# Substitutions in an antibody Fv against a 3-hydroxyisobutyrate dehydrogenase-like protein

The target is a 3-hydroxyisobutyrate dehydrogenase-like NAD-binding domain-containing protein from an Alphaproteobacteria bacterium.

Target sequence: MGNLQHVGPVGAGHAMKALNNYVSAAGLLASFQALATAKDAGISPETFIKVINSSTGRNNTTEVKLEKFVLPETFNSGFALQLMAKDVNIARELIETAGYTTPVTPALAACLDSAVSALGQEADHTALYSYVTDKPDAESLDK

Starting Fv, numbered sequentially along each chain: VH: QVQLLESGAVLARPGTSVKISCKASGFDVTDYGIHWVKQRPGQGLEWIGGNDPNGVLIMYDPKFQGRVTITADTSTSTVFMELSSLRSEDTAVYYCARENNENLKYWGQGTLVTVSS VL: DIQMTQSPSSLSASVGDRVTITCKASQDIHGKLSWYQQKPEKAPKSLIYYTSNLLDGVPSRFSGSGSGTDYTLTISSLQPEDFATYYCLQSVDFLFTFGGGTKVEIK

The two are predicted to dock like this:
């Protein structure tokens, strides 16, 4: 049985949708950075997922998206990064108009906008992992 | 190869309930939103409700709130819509559709429900 | 609830004509609009998502445009197979809303 959700007055639903996607995008980006860092430190993705999902860091990305779309490298969730970036920008405007400004909101919006530019407008939002893991390189030795 | 196969036509009496199934194949039903759309004879499309991936958040159009219930059985890859307290204006074709990119990209064939007048 | 007003409700046109169909939202929907084609006795077919992105297999004579509250579907040169009813759908809200539809008849 799924949950029944009532969103308040007429018109409140698009604000809630944008705010939900803002929270989801923050978790997506943080989880991708954390996974990439854990891998560089020798932690298997399977161990990372198990530990995070047993701990307070768990979120939709760690519970669903890593195993289904990121580890298989399919990046085919059916929700485009361009659409997520648009929702994050709507949420940023709502948050700022309401007076709850922080450095995080504009930084997340800018990161997603840059990722859309780099990956293309048709990229799946889980392909953000490829953007996050594309290290600046000129002086690195790659294996 | 994505397919949505709906259950067969139903003839129902006023005041009863109908439960329509939408069997998914070619994809994991927990990864996508499944939406339900009503179309009365000769009329336009009307969104009834839908679930998010994993089936945790379910939203209904207020016109149907309290009479419609959307559920899923992930073991059989099937989503259900139950409509209760049927009225003559519930005579319609009912579609299920899978969402991609906030777009109803894949559609079932539709289920005709006829409520006797 | 976001209201979608679609116009015209019906039109007749000749093969080769340019056809435009409009949808107007009761509030800014931020480009979150898709278009569908439905032929008699058939399920709807998705044409366009996010204002202007054509789905694969949709002929290039179809295009979408718009912003804010005002959106347009254009068929640049109407073909006999384009006889159908067309619908818009907003998805900016969790509660989706269809426009009322536009029936396109070929003369």
């Amino acid at each position: 049985m799924g949950n029944l959700q009532h969103v308040g007055p007429v018109g409140a639903g698009h604000a809630m949708k944008a705010l939900n996607n803002y929270v989801s995008a923050a978790g997506l980006l943080a989880s991708f950075q954390a996974l990439a860092t854990a891998k560089d430190a020798g932690i298997s993705p399977e161990t990372f997922i198990k530990v995070i999902n047993s701990s307070t860091g768990r979120n939709n990305t760690t519970e669903v998206k890593l195993e289904k779309f990121v580890l298989p490298e399919t990046f085919n969730s059916g929700f485009a990064l361009q659409l997520m970036a648009k929702d994050v920008n709507i949420a940023r405007e709502l948050i700022e108009t309401a007076g709850y400004t922080t450095p995080v909101t504009p930084a997340l919006a800018a990161c997603l906008d840059s990722a859309v530019s780099a990956l293309g407008q048709e990229a799946d939002h889980t392909a953000l992992y490829s953007y996050v893991t594309d290290k600046p390189d000129a002086e690195s030795l790659d294996k | 190869q994505v397919q949505l196969l709906e259950s067969g036509a139903v003839l129902a009496r006023p005041g009863t309930s109908v439960k329509i199934s939408c069997k998914a194949s070619g994809f994991d039903v927990t990864d996508y939103g499944i939406h339900w759309v009503k179309q009365r004879p000769g009329q336009g499309l009307e969104w009834i409700g839908g679930n998010d991936p994993n089936g945790v958040l379910i939203m209904y159009d207020p016109k149907f709130q309290g009479r419609v219930t959307i559920t899923a059985d992930t073991s059989t890859s099937t989503v259900f819509m139950e409509l209760s307290s049927l009225r003559s204006e519930d005579t319609a074709v009912y579609y299920c559709a899978r969402e991609n990119n906030e777009n109803l990209k894949y559609w079932g064939q539709g289920t005709l429900v006829t409520v006797s007048s | 609830d976001i209201q979608m007003t679609q116009s015209p409700s019906s039109l007749s046109a000749s093969v080769g004509d340019r056809v435009t169909i409009t949808c107007k939202a009761s509030q800014d929907i931020h480009g979150k609009l898709s278009w569908y084609q439905q032929k008699p006795e058939k399920a709807p077919k998705s044409l366009i998502y996010y204002t202007s992105n054509l789905l694969d297999g949709v002929p290039s004579r179809f295009s979408g445009s718009g912003s804010g509250t005002d959106y347009t579907l254009t068929i640049s040169s109407l073909q006999p197979e384009d006889f159908a009813t067309y619908y818009c759908l907003q998805s900016v809200d969790f509660l989706f809303t269809f426009g009322g539809g536009t029936k396109v008849e070929i003369k």

Every structure here is predicted, and every binding outcome is inferred from those models rather than measured.

## Variant 1: heavy N100Q/light D93N

In the starting design, our first parent, heavy N100 grazes target G78. Light D93 sits against target G13 and H14 and hydrogen bonds to the H14 backbone.

Predicted affinity falls sharply, and no reliable pose emerges. Aspartate may accept that hydrogen bond better than neutral asparagine, though the longer heavy Q100 could also be responsible.

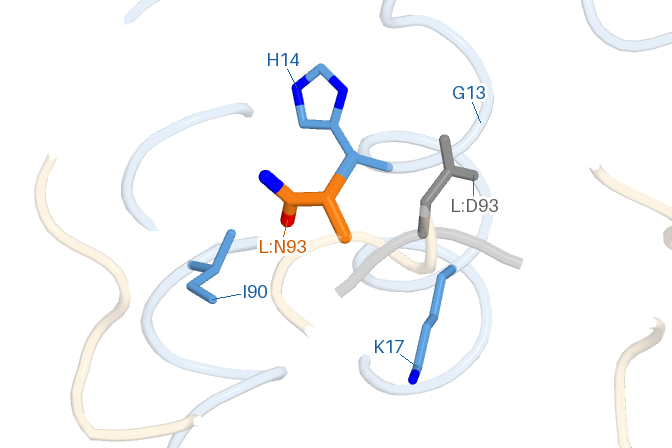
Light D93N near target G13, H14, K17 and I90, with the old side chain gray, the new one orange and the target blue. Throughout, dashed lines are the polar contacts of just the one model drawn; the description keeps to bonds found in a majority of the models.

## Variant 2: heavy I58Q/light V92Y/light F94D

Heavy I58 brushes target N3, L4 and Q5. In CDR-L3, light V92 rests on target H14, and light F94 on target M16 and K17.

The combination is predicted to diminish binding greatly, leaving no trustworthy pose. Replacing a hydrophobic ring with a small charged group is a plausible cause, but it is not isolated here.

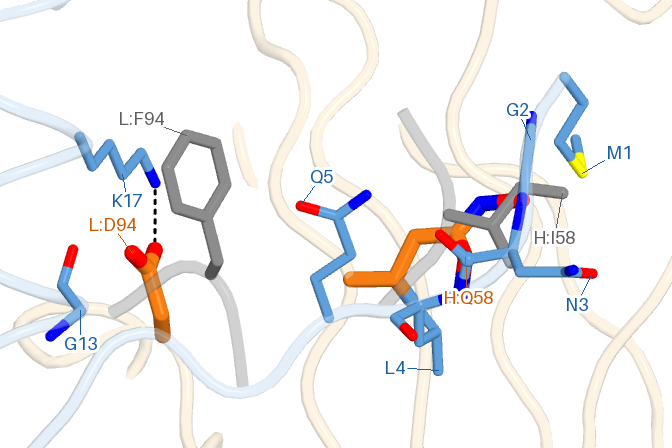
Light F94D and heavy I58Q, with target M1 through Q5, G13 and K17.

## Variant 3: heavy E102F/light V92W

Heavy E102, in CDR-H3, forms a salt bridge with target K17, touches F79 and lies near the like-charged D87. Light V92 contacts target H14.

Predicted affinity drops steeply, and the Fv cannot be placed with confidence. Losing the salt bridge may outweigh any relief from repulsion, or tryptophan may be too bulky.

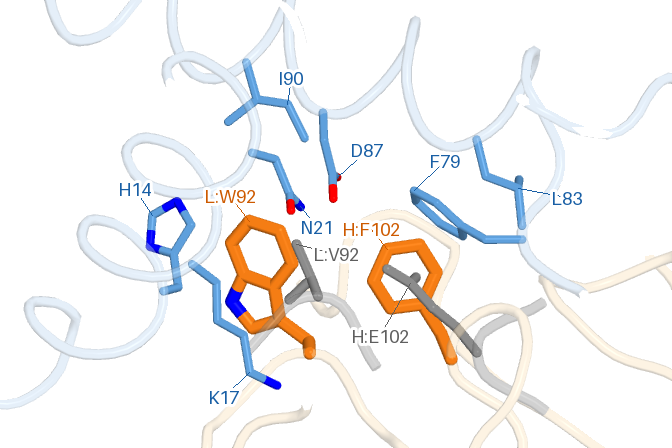
Heavy E102F and light V92W among target H14, K17, F79, D87 and I90.

## Variant 4: heavy Y32W/light H30M/light F94Y

Heavy Y32 hydrogen bonds to the target N76 backbone and leans on S77. Light H30 meets target K86 and I90, while light F94 covers target M16 and K17.

The result is a large fall in predicted affinity, with no dependable pose. Tryptophan lacks tyrosine's hydroxyl, which could cost the hydrogen bond, but any of the three might be at fault.

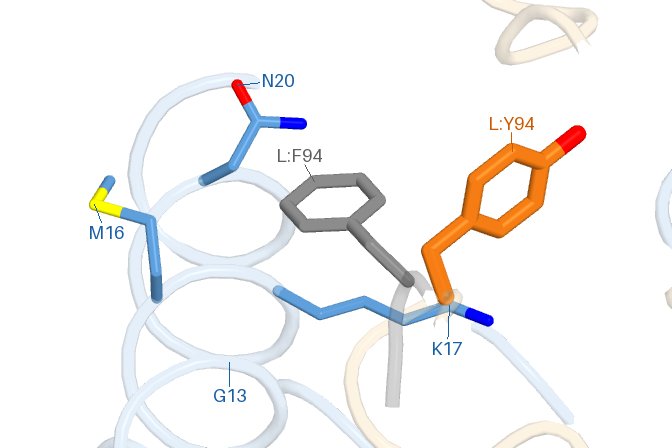
Light F94Y, overlaid on the parent's pose, beside target G13, M16, K17 and N20.

## Variant 5: heavy V56L/light D93N

Heavy V56 only skims target N3, whereas light D93 holds its hydrogen bond to the target H14 backbone.

Predicted binding is much diminished and the pose is uncertain. Light D93N has now fared badly with two different partners, which suggests that the carboxylate matters in this parent.

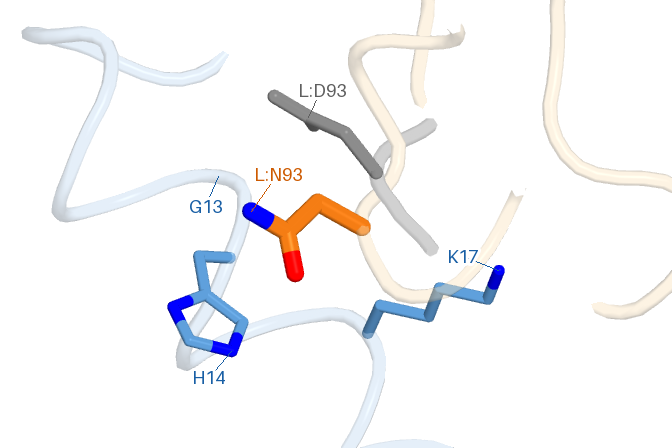
Light D93N next to target G13, H14 and K17.

## Variant 6: heavy G55L/light F94L

Heavy G55, in CDR-H2, has no consistent target contact. Light F94 lies against target M16 and K17.

Predicted affinity rises, and this becomes the parent. Heavy L55 reaches target N20, and light L94 settles on target G13 and K17. Heavy D52 gains a salt bridge to target K17, and the heavy N54 backbone hydrogen bonds to target N20. One leucine adds surface while the other trims bulk, possibly letting CDR-H2 approach this helix.

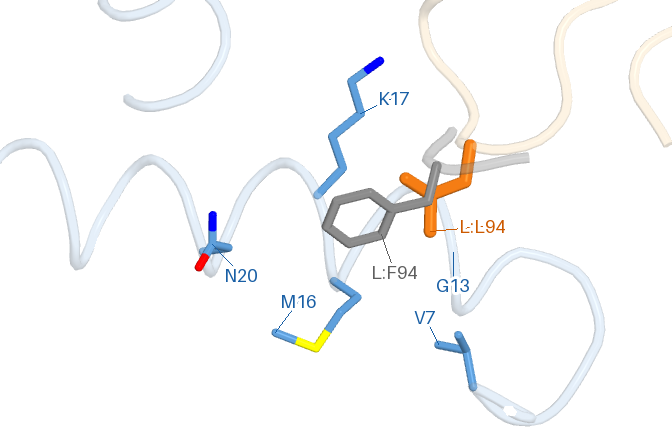
Light F94L with target V7, G13, M16, K17 and N20.

## Variant 7: heavy D52S/light H30R

Heavy D52 makes the new salt bridge to target K17. Light H30, in CDR-L1, contacts target K86 and I90.

This pair is predicted to diminish binding severely, and no convincing pose forms. Serine cannot keep the salt bridge, and arginine brings positive charge near target K86, so either could hurt.

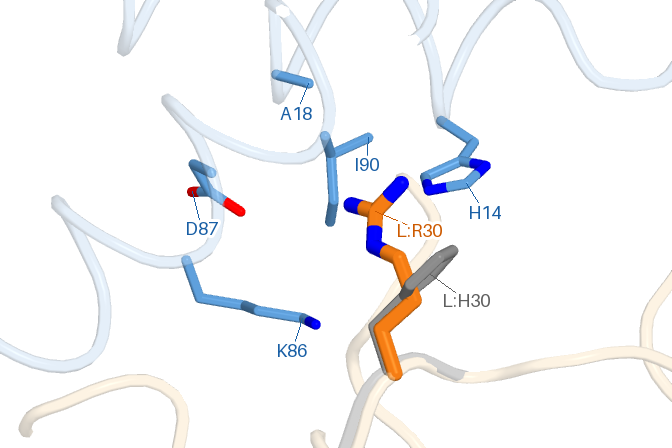
Light H30R, overlaid on the parent's pose, near target H14, K86, D87 and I90.

## Variant 8: heavy I58T/light L94F

Heavy I58 lightly touches target Q5. Light L94, here returned to phenylalanine, sits on target G13 and K17.

Predicted affinity falls. Light F94 touches the same residues and heavy T58 grazes target G2 and N3, but the heavy D52 salt bridge and heavy N54 hydrogen bond disappear. This fits the idea that a ring at light 94 holds CDR-H2 away, although heavy T58 may contribute.

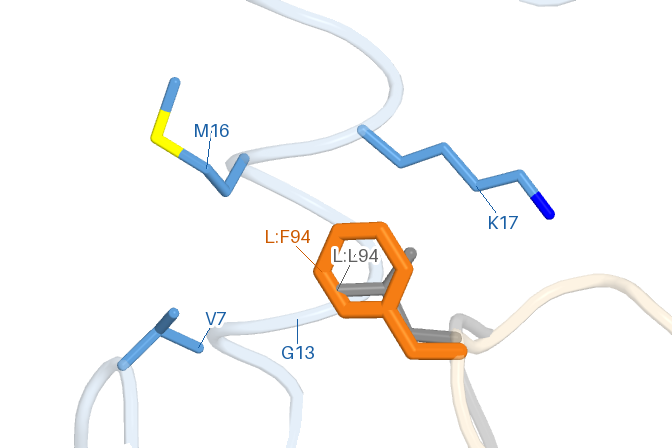
Light L94F beside target V7, G13, M16 and K17.

## Variant 9: light Y50A/V92F

Light Y50, in CDR-L2, lies across target Q82, L83 and K86. Light V92 touches only target H14.

These substitutions are predicted to boost binding, and both carry forward. Light F92 spans target H14 and I90, while light A50 just reaches target Q82 and L83. Light K32 takes over from light H30 against target K86, and heavy N101 leaves target L83. The ring's reach across two helices may more than repay the lost tyrosine surface.

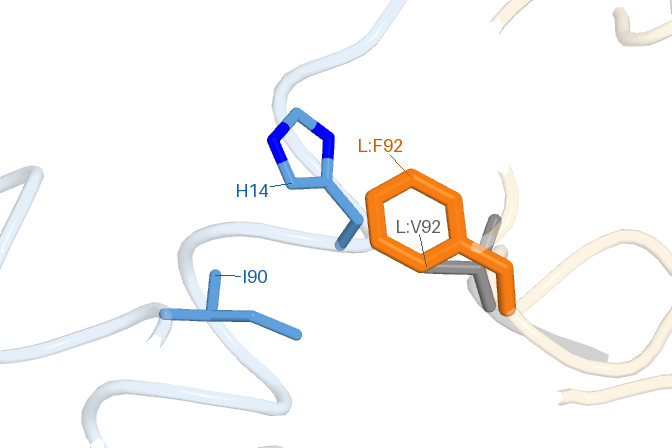
Light V92F with target H14 and I90.

## Variant 10: light F92W/D93G

Light F92 bridges target H14 and I90, and light D93 hydrogen bonds to the target H14 backbone.

Predicted affinity falls far below the parent's. Light W92 keeps both contacts, but light G93 loses the hydrogen bond and merely grazes target K17. Glycine probably removes an anchor and loosens the loop, though tryptophan may share the blame.

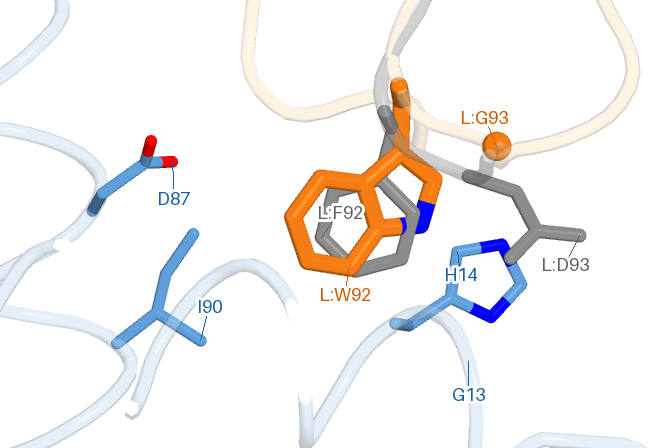
Light F92W/D93G near target G13, H14, D87 and I90.

## Variant 11: heavy G33A/light K32F/light L94Y

Heavy G33 has no stable contact. Light K32 forms a salt bridge with target D87, rests on K86 and sits near the like-charged K17. Light L94 contacts target G13 and K17.

Predicted binding diminishes. Light F32 lies against target L83, K86 and D87 without the salt bridge, and light Y94 adds target M16. Heavy D52 and N54 lose their polar contacts, as in variant 8. Extra aromatic surface apparently fails to replace these interactions.

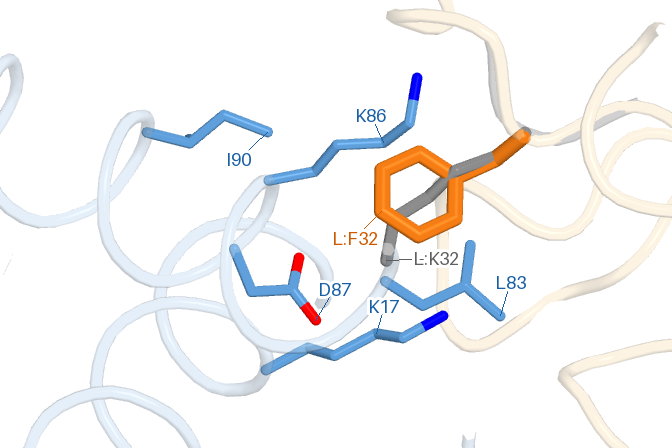
Light K32F among target K17, L83, K86, D87 and I90.

## Variant 12: heavy D31G/light F92W

Heavy D31, in CDR-H1, pairs with target K68, and light F92 rests on target H14 and I90.

Here predicted affinity falls. Heavy G31 loses the salt bridge, and light W92 finds no new partners. The bridge from heavy D52 to target K17 also goes, as does light H30's contact with target I90. Lost charge pairs and crowding by tryptophan are both plausible causes.

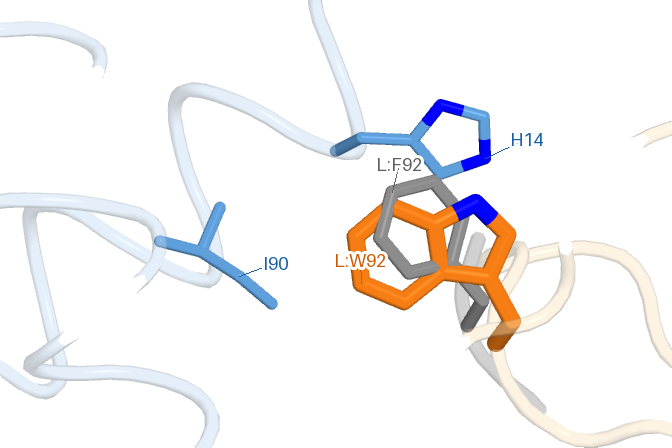
Light F92W beside target H14 and I90.

## Variant 13: heavy N51R/heavy N103S/light N53T

Heavy N51 touches target M1, heavy N103 has no regular contact, and light N53 hydrogen bonds to target Q82.

Predicted affinity rises, giving a new parent. Neither new heavy residue contacts the target consistently. Light T53 keeps the hydrogen bond, light A50 settles onto target L83, and light D56 comes near the like-charged target E122. These contacts do not clearly explain the gain.

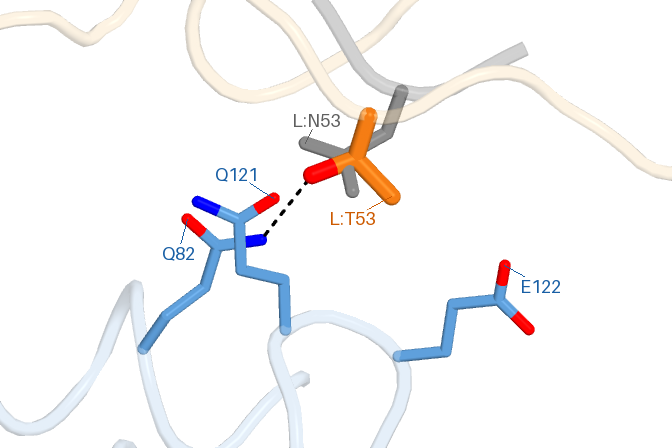
Light N53T with target Q82, Q121 and E122.

## Variant 14: heavy L55N/light T53N

Heavy L55 nestles against target M16 and N20. Light T53, here returned to asparagine, hydrogen bonds to target Q82.

The pair is predicted to diminish binding. Light N53 retains the hydrogen bond, but heavy N55 makes no lasting contact. Losing leucine's hydrophobic packing seems the simpler explanation, though the reversion could matter too.

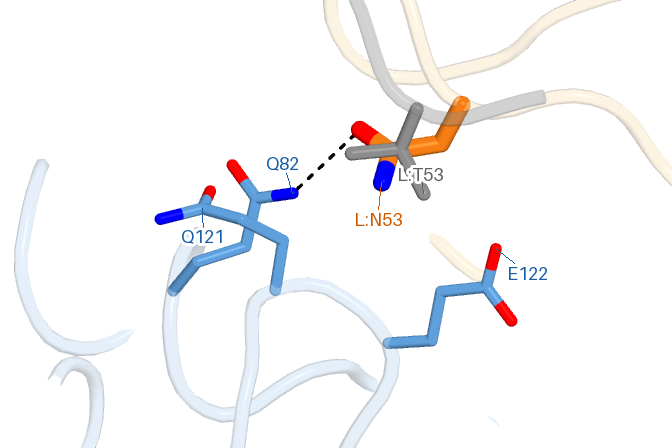
Light T53N near target Q82, Q121 and E122.

## Variant 15: heavy V56I/light K32L

Heavy V56 brushes target M1. Light K32 pairs with target D87 and leans on K86.

Predicted affinity falls. Heavy I56 has no persistent contact, and light L32 only skims target L83 and D87. As in variant 11, a hydrophobic replacement for this lysine gives up the salt bridge, which is the likely cost.

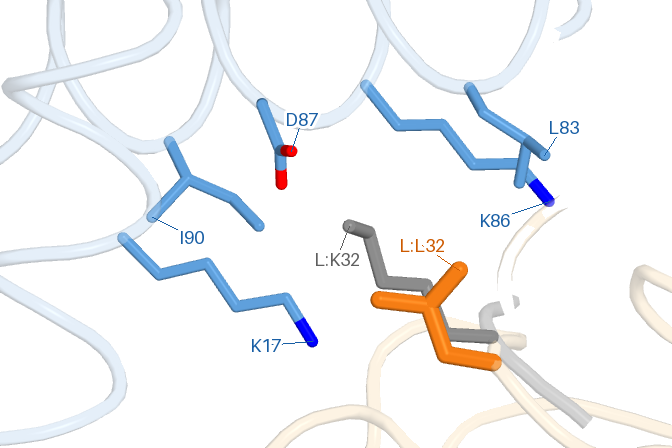
Light K32L among target K17, L83, K86, D87 and I90.

## The best design and what the target wants

Variant 13 is the best overall, with predicted affinity far above the start. It carries heavy N51R/G55L/N103S and light Y50A/N53T/V92F/F94L.

Final sequence: VH: QVQLLESGAVLARPGTSVKISCKASGFDVTDYGIHWVKQRPGQGLEWIGGRDPNLVLIMYDPKFQGRVTITADTSTSTVFMELSSLRSEDTAVYYCARENNESLKYWGQGTLVTVSS VL: DIQMTQSPSSLSASVGDRVTITCKASQDIHGKLSWYQQKPEKAPKSLIYATSTLLDGVPSRFSGSGSGTDYTLTISSLQPEDFATYYCLQSFDLLFTFGGGTKVEIK

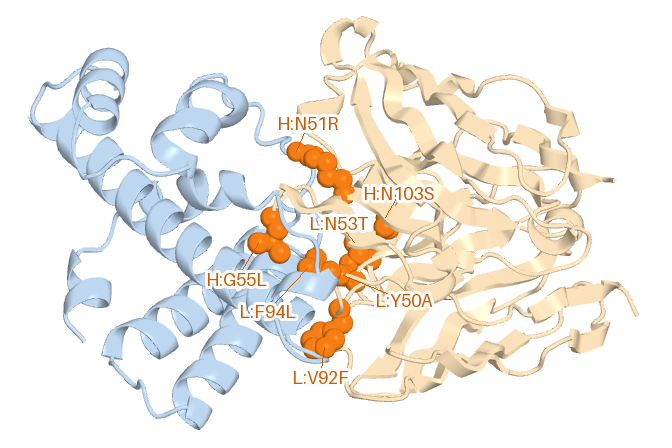
The final complex, with the target pale blue, the binder pale orange and side chains that differ from the start as orange spheres.

No substitution was tested alone, so each preference is an inference. The predictions favor three charge pairs: heavy D31 with target K68, heavy E102 with target K17, and light K32 with target D87. Hydrogen bonds support them, from heavy N101 to the target G78 and A80 backbone, from the light S91 backbone to target K17, and from light T53 to target Q82.

For packing, they favor hydrophobic side chains sized to each site: leucine at heavy 55 against target M16 and N20, leucine at light 94 against target G13 and K17, and phenylalanine at light 92 across target H14 and I90. Alanine suffices at light 50 alongside that phenylalanine.

They also favor keeping light D93 and heavy D52, although neither is among the final model's main contacts. They argue against tryptophan at light 92, aromatic or acidic residues at light 94, and trading a salt bridge for hydrophobic bulk.